The target is a bacterial glutathione-dependent formaldehyde-activating protein (GFA).

Target sequence: MRYVGSCLCGKVTFEVVGDFEHFYLCHCEHCRKDTGSAHAANLFSSSASLNWLSGESLVKVFDYKSSGHIKSFCTDCGSALPNIQMEGKLIVVPAGCLDVDVPLRPQGHIFCANRANWDDSLESVPGFDQLPE

Starting nanobody, numbered sequentially along the chain: EVQLVESGGGLVQPGRSLTLSCAASGFTVSDYIMTWYRQAPGKQRELVAFIWPSIIVYADSVKGRFTISRDNAKNSIYLQMNSLRPEDTALYYCAARALSPGTPAEEGHYWGQGTQVTVSS

Here is the predicted structure of the unmutated complex.
């Protein structure tokens, strides 16, 4: 399978060729800080290849070595991009940076003990099709 | 307290087998990327194998000879090493790395003390 993606500003584009093995929603503190949100949504592959199609020079990798947390992002717009871990053996793809539909559903929420207090019971919060009145 | 304790190393003849064990305490092994590394004298440390959660990856030099496994009930990982060669001689380390760390206690990377494997006649 071929999955194309891009950063928010469009200057970085990439493709992932292969299959994803896992899809998790991670609520740990580092993922919350990384995304500014309740959780990260990451796809994982040990067999796919990541190819940068444009803008590779704008990709920066932050490696918080004391924690094992890695973030790749576009230096022009800040949006998240795929990263490579475990000496090239594992590709981690933020699901939101893909420009095509993902056939996988999240397998679960992980590190739920670290949820932000406001993340609790989000499914009970009212939904609106547009801005609320 | 987090601990990783390796065992099972020793001196063996080429072609023989060994099983390394790594018992973890202070965290749950299934929540982490559990990895075996090795370091020979005068060489850089190299990744041998990792497991998380059902992803298993091996270094090319050990594929087909080594098998990593996890026993969640014993909170342990293992490395079955078959057809050992002199170049497998190294100090073998167990390590835990959180892919997206946050708990327990903001610690995302733990190392054991290592267990020596020596393959020689």

Every structure and outcome below comes from a computer prediction of the interface, not a laboratory measurement.

## Variant 1

Is W52→I, in the nanobody's CDR2, a predicted upgrade?

Result: No, a downgrade. W52 rests against target F44, whereas isoleucine only grazes target L90. Binder S54 gains a backbone hydrogen bond to target H22, apparently too little to replace the large ring. The starting design remains the reference, the best so far.

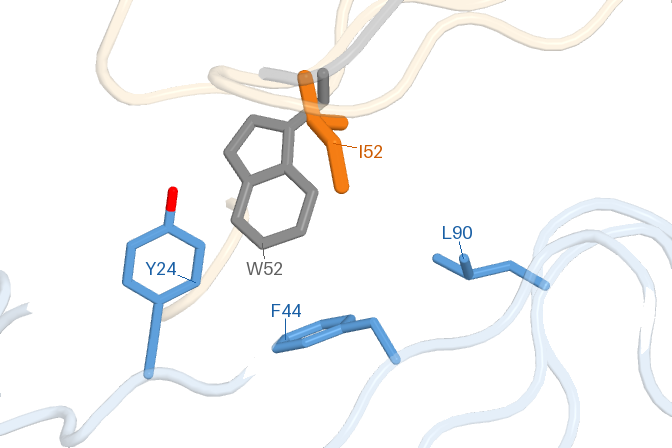
W52→I beside target Y24, F44 and L90, with the old side chain gray, the new one orange and target residues blue. Dashes in these pictures mark polar contacts in a single prediction; the text counts only contacts that most of the models share.

## Variant 2

Any predicted binding penalty from F50→L in CDR2 with G102→E in CDR3?

Result: Yes, a large one. In the reference, F50 lies against target M86 and K89, and G102 skims target C28, E29, H30 and N114. The variant cannot be placed reliably, so neither mutation can be singled out.

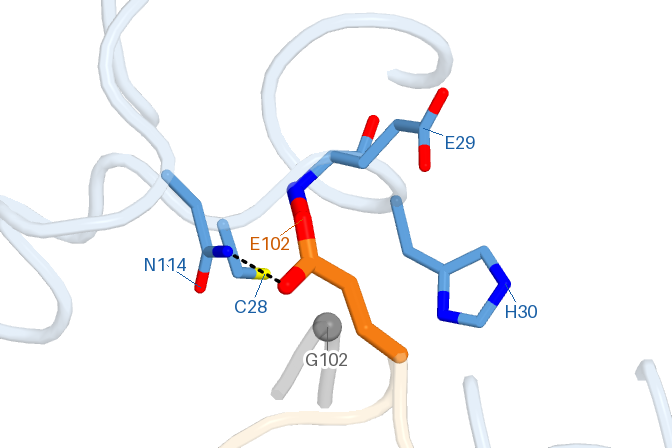
G102→E with target C28, E29, H30 and N114.

## Variant 3

Which better describes the CDR3 variant P101→E plus E106→R: a stronger predicted binder than the reference, or a weaker one?

Result: Neither; it is about equivalent and is not kept. Position 101 trades target H30 and S67 for C26, while binder D31 picks up target F111, perhaps an even exchange. Position 106 makes no lasting contact either way.

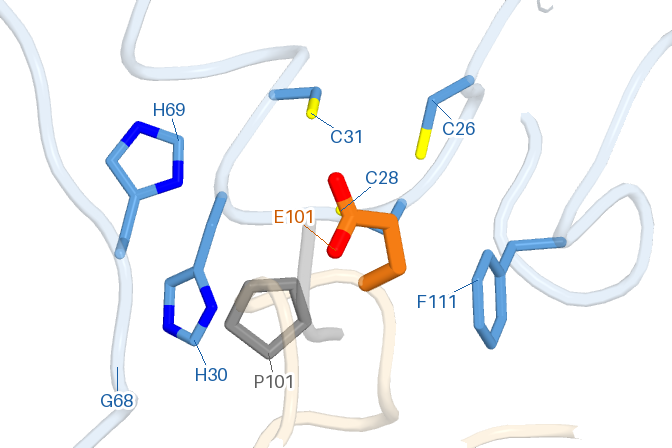
P101→E with target C26, C28, H30, C31, G68, H69 and F111.

## Variant 4

Is the CDR3 variant S100→F plus P104→L modelled as a stronger or weaker binder than the reference?

Result: Stronger, and it becomes the reference. Where serine made only glancing contacts, F100 nestles against target C26, C31, F44, I110 and F111. Unlike the unengaged proline, L104 meets target E29, H30 and K33, and forms a backbone hydrogen bond to E29, possibly using the amide hydrogen that proline lacks. Binder G102 also bonds to that glutamate's backbone, and binder D31 reaches target F111. Either mutation could explain the gain.

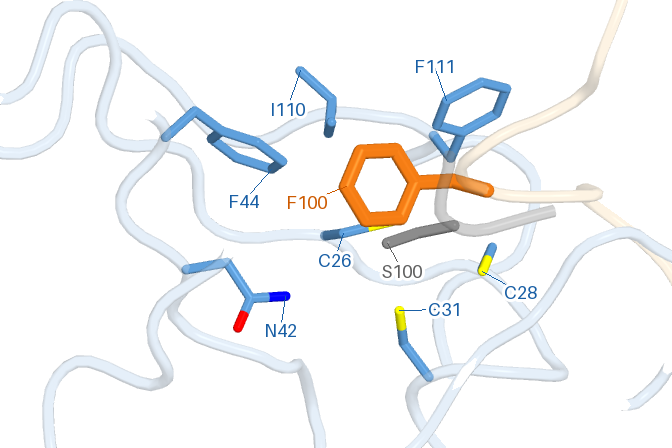
S100→F with target C26, C28, C31, N42, F44, I110 and F111.

## Variant 5

Is D31→S, in CDR1, a predicted upgrade?

Result: No, more of a sidegrade, so D31 stays. Serine gives up the contact with target F111, and binder G102 loses a backbone hydrogen bond to target N114. Both interactions appear dispensable.

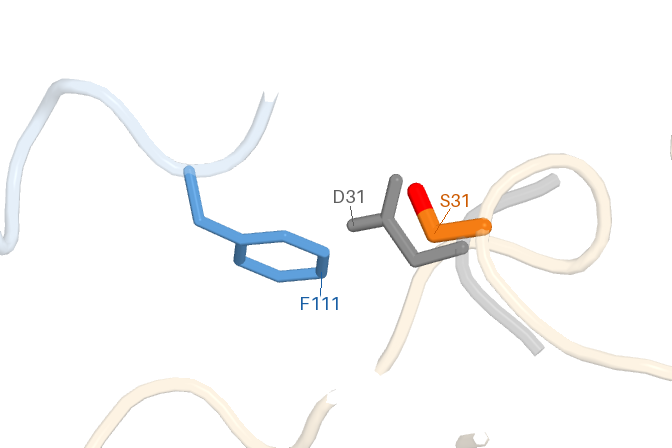
D31→S with target F111.

## Variant 6

Any computed binding penalty from S54→F in CDR2 with R97→G in CDR3?

Result: Yes, a heavy one. S54 hydrogen-bonds to target H22, and R97 to target Q85 and the G68 backbone. Neither replacement has a side chain able to make those bonds. That is a plausible cause, though the variant yields no trustworthy complex to inspect.

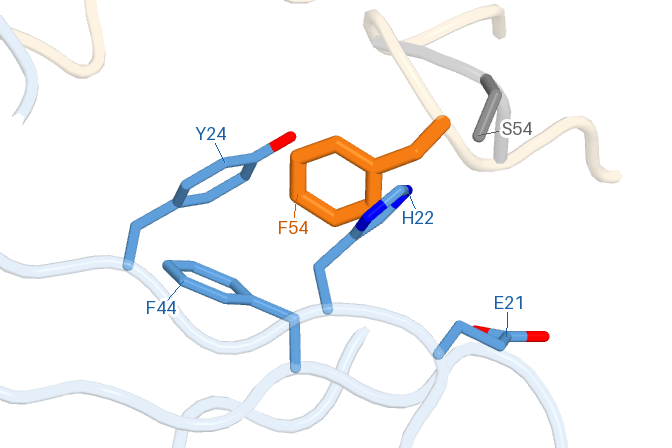
S54→F, laid onto the reference's pose, with target E21, H22, Y24 and F44.

## Variant 7

Which better describes the variant with V57→L in CDR2 and E106→D in CDR3: a stronger predicted binder than the reference, or a weaker one?

Result: A much weaker one. Position 57 still touches target K89, and position 106 still brushes target S66 and S67. Elsewhere, binder D31 and L47 lose target F111 and E87 respectively, and binder R97 loses its bond to target Q85. These conservative mutations may shift how the nanobody sits.

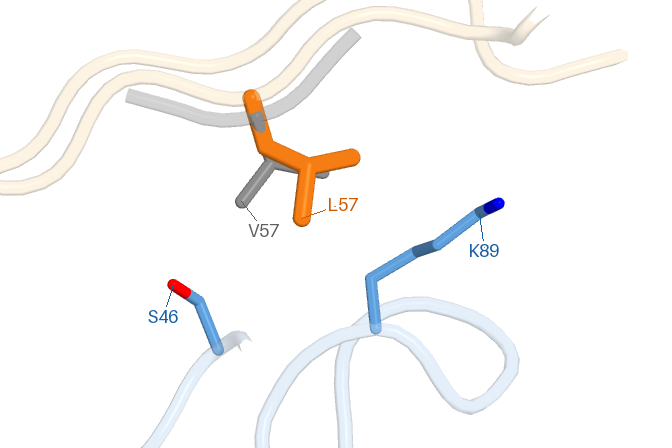
V57→L with target S46 and K89.

## Variant 8

Is the variant with A59→Y in CDR2 and L99→K in CDR3 expected to bind more strongly or more weakly than the reference?

Result: More weakly. Y59 makes fuller contact with target K89 than alanine and hydrogen-bonds to the target's M86 backbone. K99 keeps leucine's contact with target F44, but its charge may suit that nonpolar surface poorly. Binder R97 and P101 lose hydrogen bonds to target Q85 and H30 respectively, and binder D31 leaves target F111.

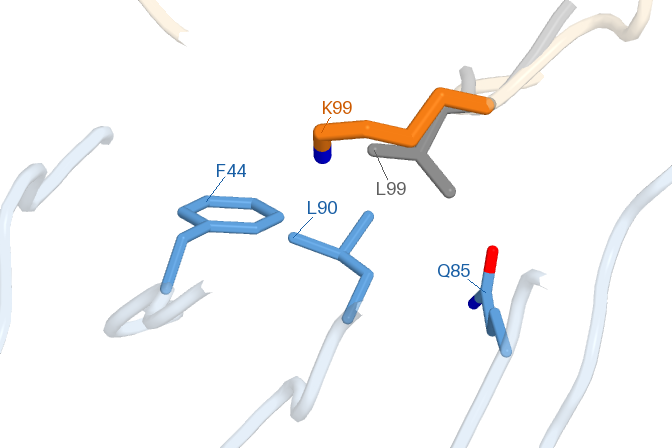
L99→K with target F44, Q85 and L90.

## Variant 9

Is F50→I in CDR2 with R97→L in CDR3 a predicted upgrade?

Result: No, a steep downgrade, with no dependable binding arrangement. The pair removes both the ring lying against target M86 and K89 and the arginine bonding to target G68 and Q85. Either loss, or both, could be responsible.

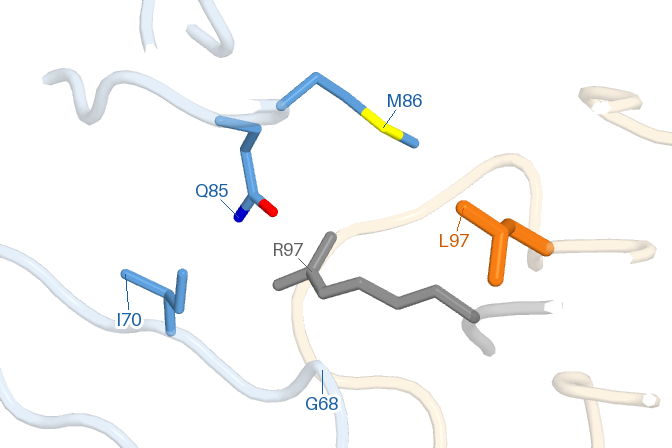
R97→L with target G68, I70, Q85 and M86.

## Variant 10

Any predicted binding penalty from S54→T in CDR2 with F100→S in CDR3?

Result: None; it's a bonus, and both mutations enter the reference. T54 adds a methyl group while keeping the hydrogen bond to target H22. The restored S100 exchanges phenylalanine's broad nonpolar contact for a hydrogen bond to target H69. Binder D31 and G102 let go of target F111 and N114 respectively. The two mutations cannot be weighed separately, but the ring seems unnecessary, which suggests that L104 mattered in variant 4.

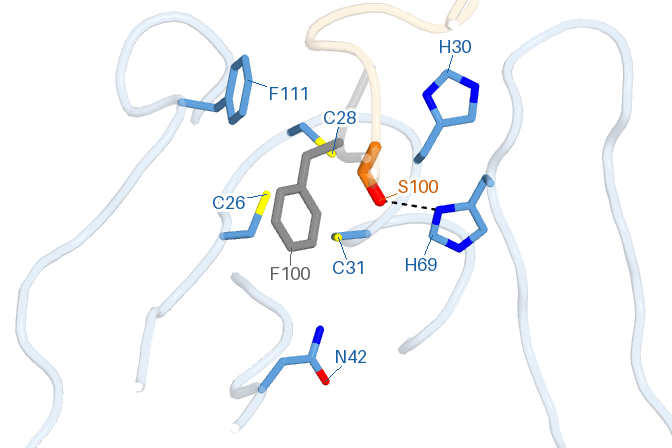
F100→S with target C26, C28, H30, C31, N42, H69 and F111.

## Variant 11

Which better describes the CDR2 variant W52→L plus P53→Y: a stronger modelled binder than the reference, or a weaker one?

Result: Neither; it is comparable, and the reference stands. Position 52 leaves target Y24 and F44 for L90. Y53 keeps proline's contacts with target H22 and Y24 and adds F44, while binder T54 settles against target H22. The new ring may cover for the missing tryptophan.

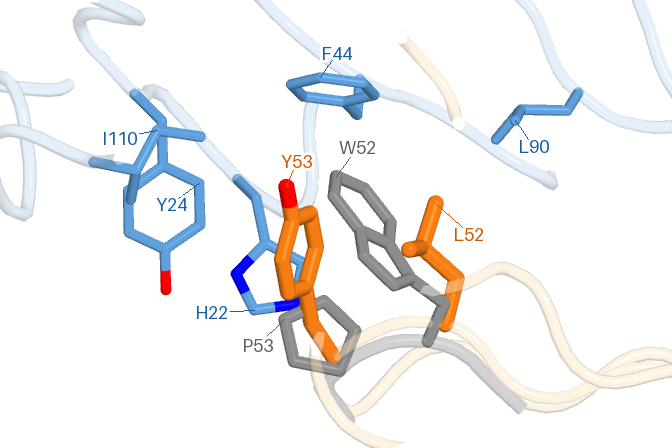
P53→Y and W52→L with target H22, Y24, F44, L90 and I110.

## Variant 12

Is the CDR3 variant L99→I plus G102→F a stronger or weaker predicted binder than the reference?

Result: Weaker. I99 still meets target F44, but F102 loses glycine's backbone bond with target E29 and merely grazes F111 and N114. Hydrogen bonds from binder S100 to target H69 and binder P101 to target H30 also disappear. New packing by binder R97 and S100, on target G68 and F111 respectively, seems insufficient to offset the lost bonds.

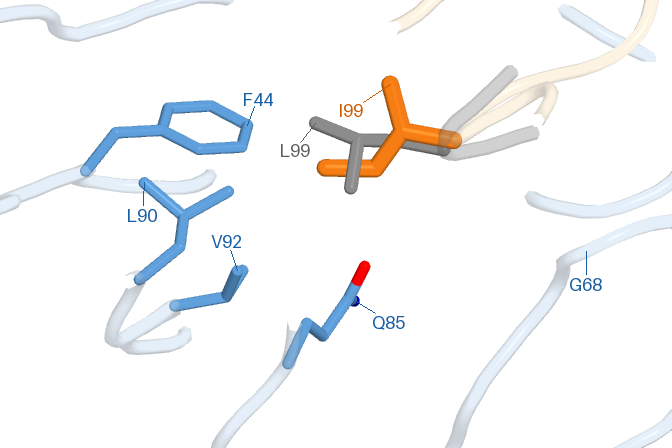
L99→I with target F44, G68, Q85, L90 and V92.

## Variant 13

Is V57→L alone, in CDR2, a predicted upgrade?

Result: No, a major downgrade. Leucine touches target K89 as valine does, while framework residue L47 of the binder loses target M86. The contacts hardly explain so large a drop, but this mutation could account for variant 7 too.

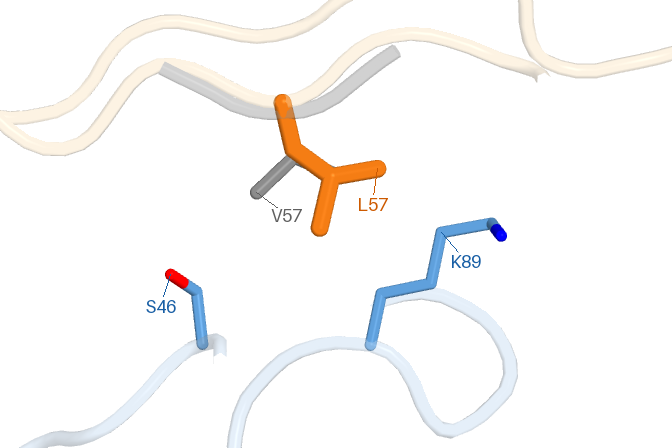
V57→L with target S46 and K89.

## Variant 14

Any expected binding penalty from P53→G in CDR2 with P101→I in CDR3?

Result: Yes, a penalty. Glycine loses proline's hold on target H22 and Y24, whereas I101 preserves the contacts with target H30 and S67. Binder W52 and T54 close in on target H22, and binder S100 swaps its bond to target H69 for packing against F111. The missing side chain at 53 is a likely cause, though it is not tested alone.

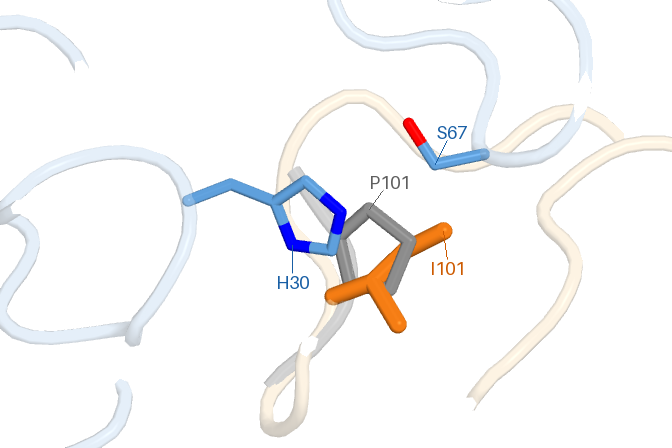
P101→I with target H30 and S67.

## Variant 15

Which better describes the CDR2 variant P53→L: a stronger predicted binder than the reference, or a weaker one?

Result: A stronger binder, and the new reference. Leucine covers target H22 and Y24, as proline does. Binder T54 gains packing against target H22 and binder I55 against target S46, although binder W52 loses target Y24. Replacing the rigid proline may let the loop fit more snugly.

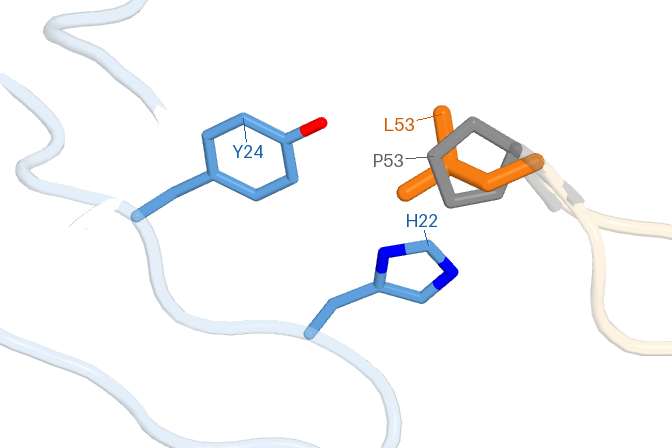
P53→L with target H22 and Y24.

## The best design

Variant 15 is the best overall. It carries P53→L, S54→T and P104→L, and is predicted to bind far better than the start, with a confidently modelled interface.

Final sequence: EVQLVESGGGLVQPGRSLTLSCAASGFTVSDYIMTWYRQAPGKQRELVAFIWLTIIVYADSVKGRFTISRDNAKNSIYLQMNSLRPEDTALYYCAARALSPGTLAEEGHYWGQGTQVTVSS

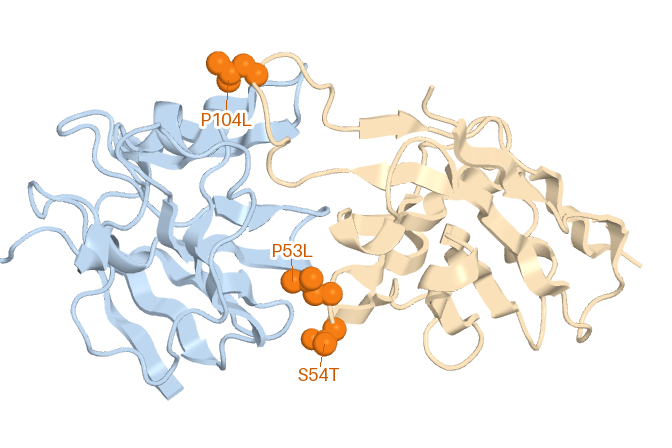
The whole final complex, with the target pale blue, the binder pale orange and side chains that differ from the start as orange spheres.

## What does this target want from a binder?

Around CDR2, the predictions favor mostly nonpolar side chains. Binder I33, T35, L47 and F50 gather on target M86, while binder L47, F50 and V57 meet target K89. An aromatic ring at binder position 52 or 53 appears useful against target F44. Leucine at 53 suits target H22 and Y24, alongside a small hydroxyl-bearing residue at 54 that bonds to H22.

In CDR3, they favor hydrogen bonds: binder R97 to target G68 and Q85, binder S100 to target H69, and the loop's backbone at 101, 102 and 104 to target H30 and E29. Binder leucines add packing, from 99 onto target F44 and from 104 onto target E29, H30 and K33.

The clearest mutations to avoid are V57→L and, less severely, W52→I. The predictions also disfavor replacing binder F50, R97 or G102, and placing lysine at 99 or glycine at 53, though that evidence comes only from paired mutations.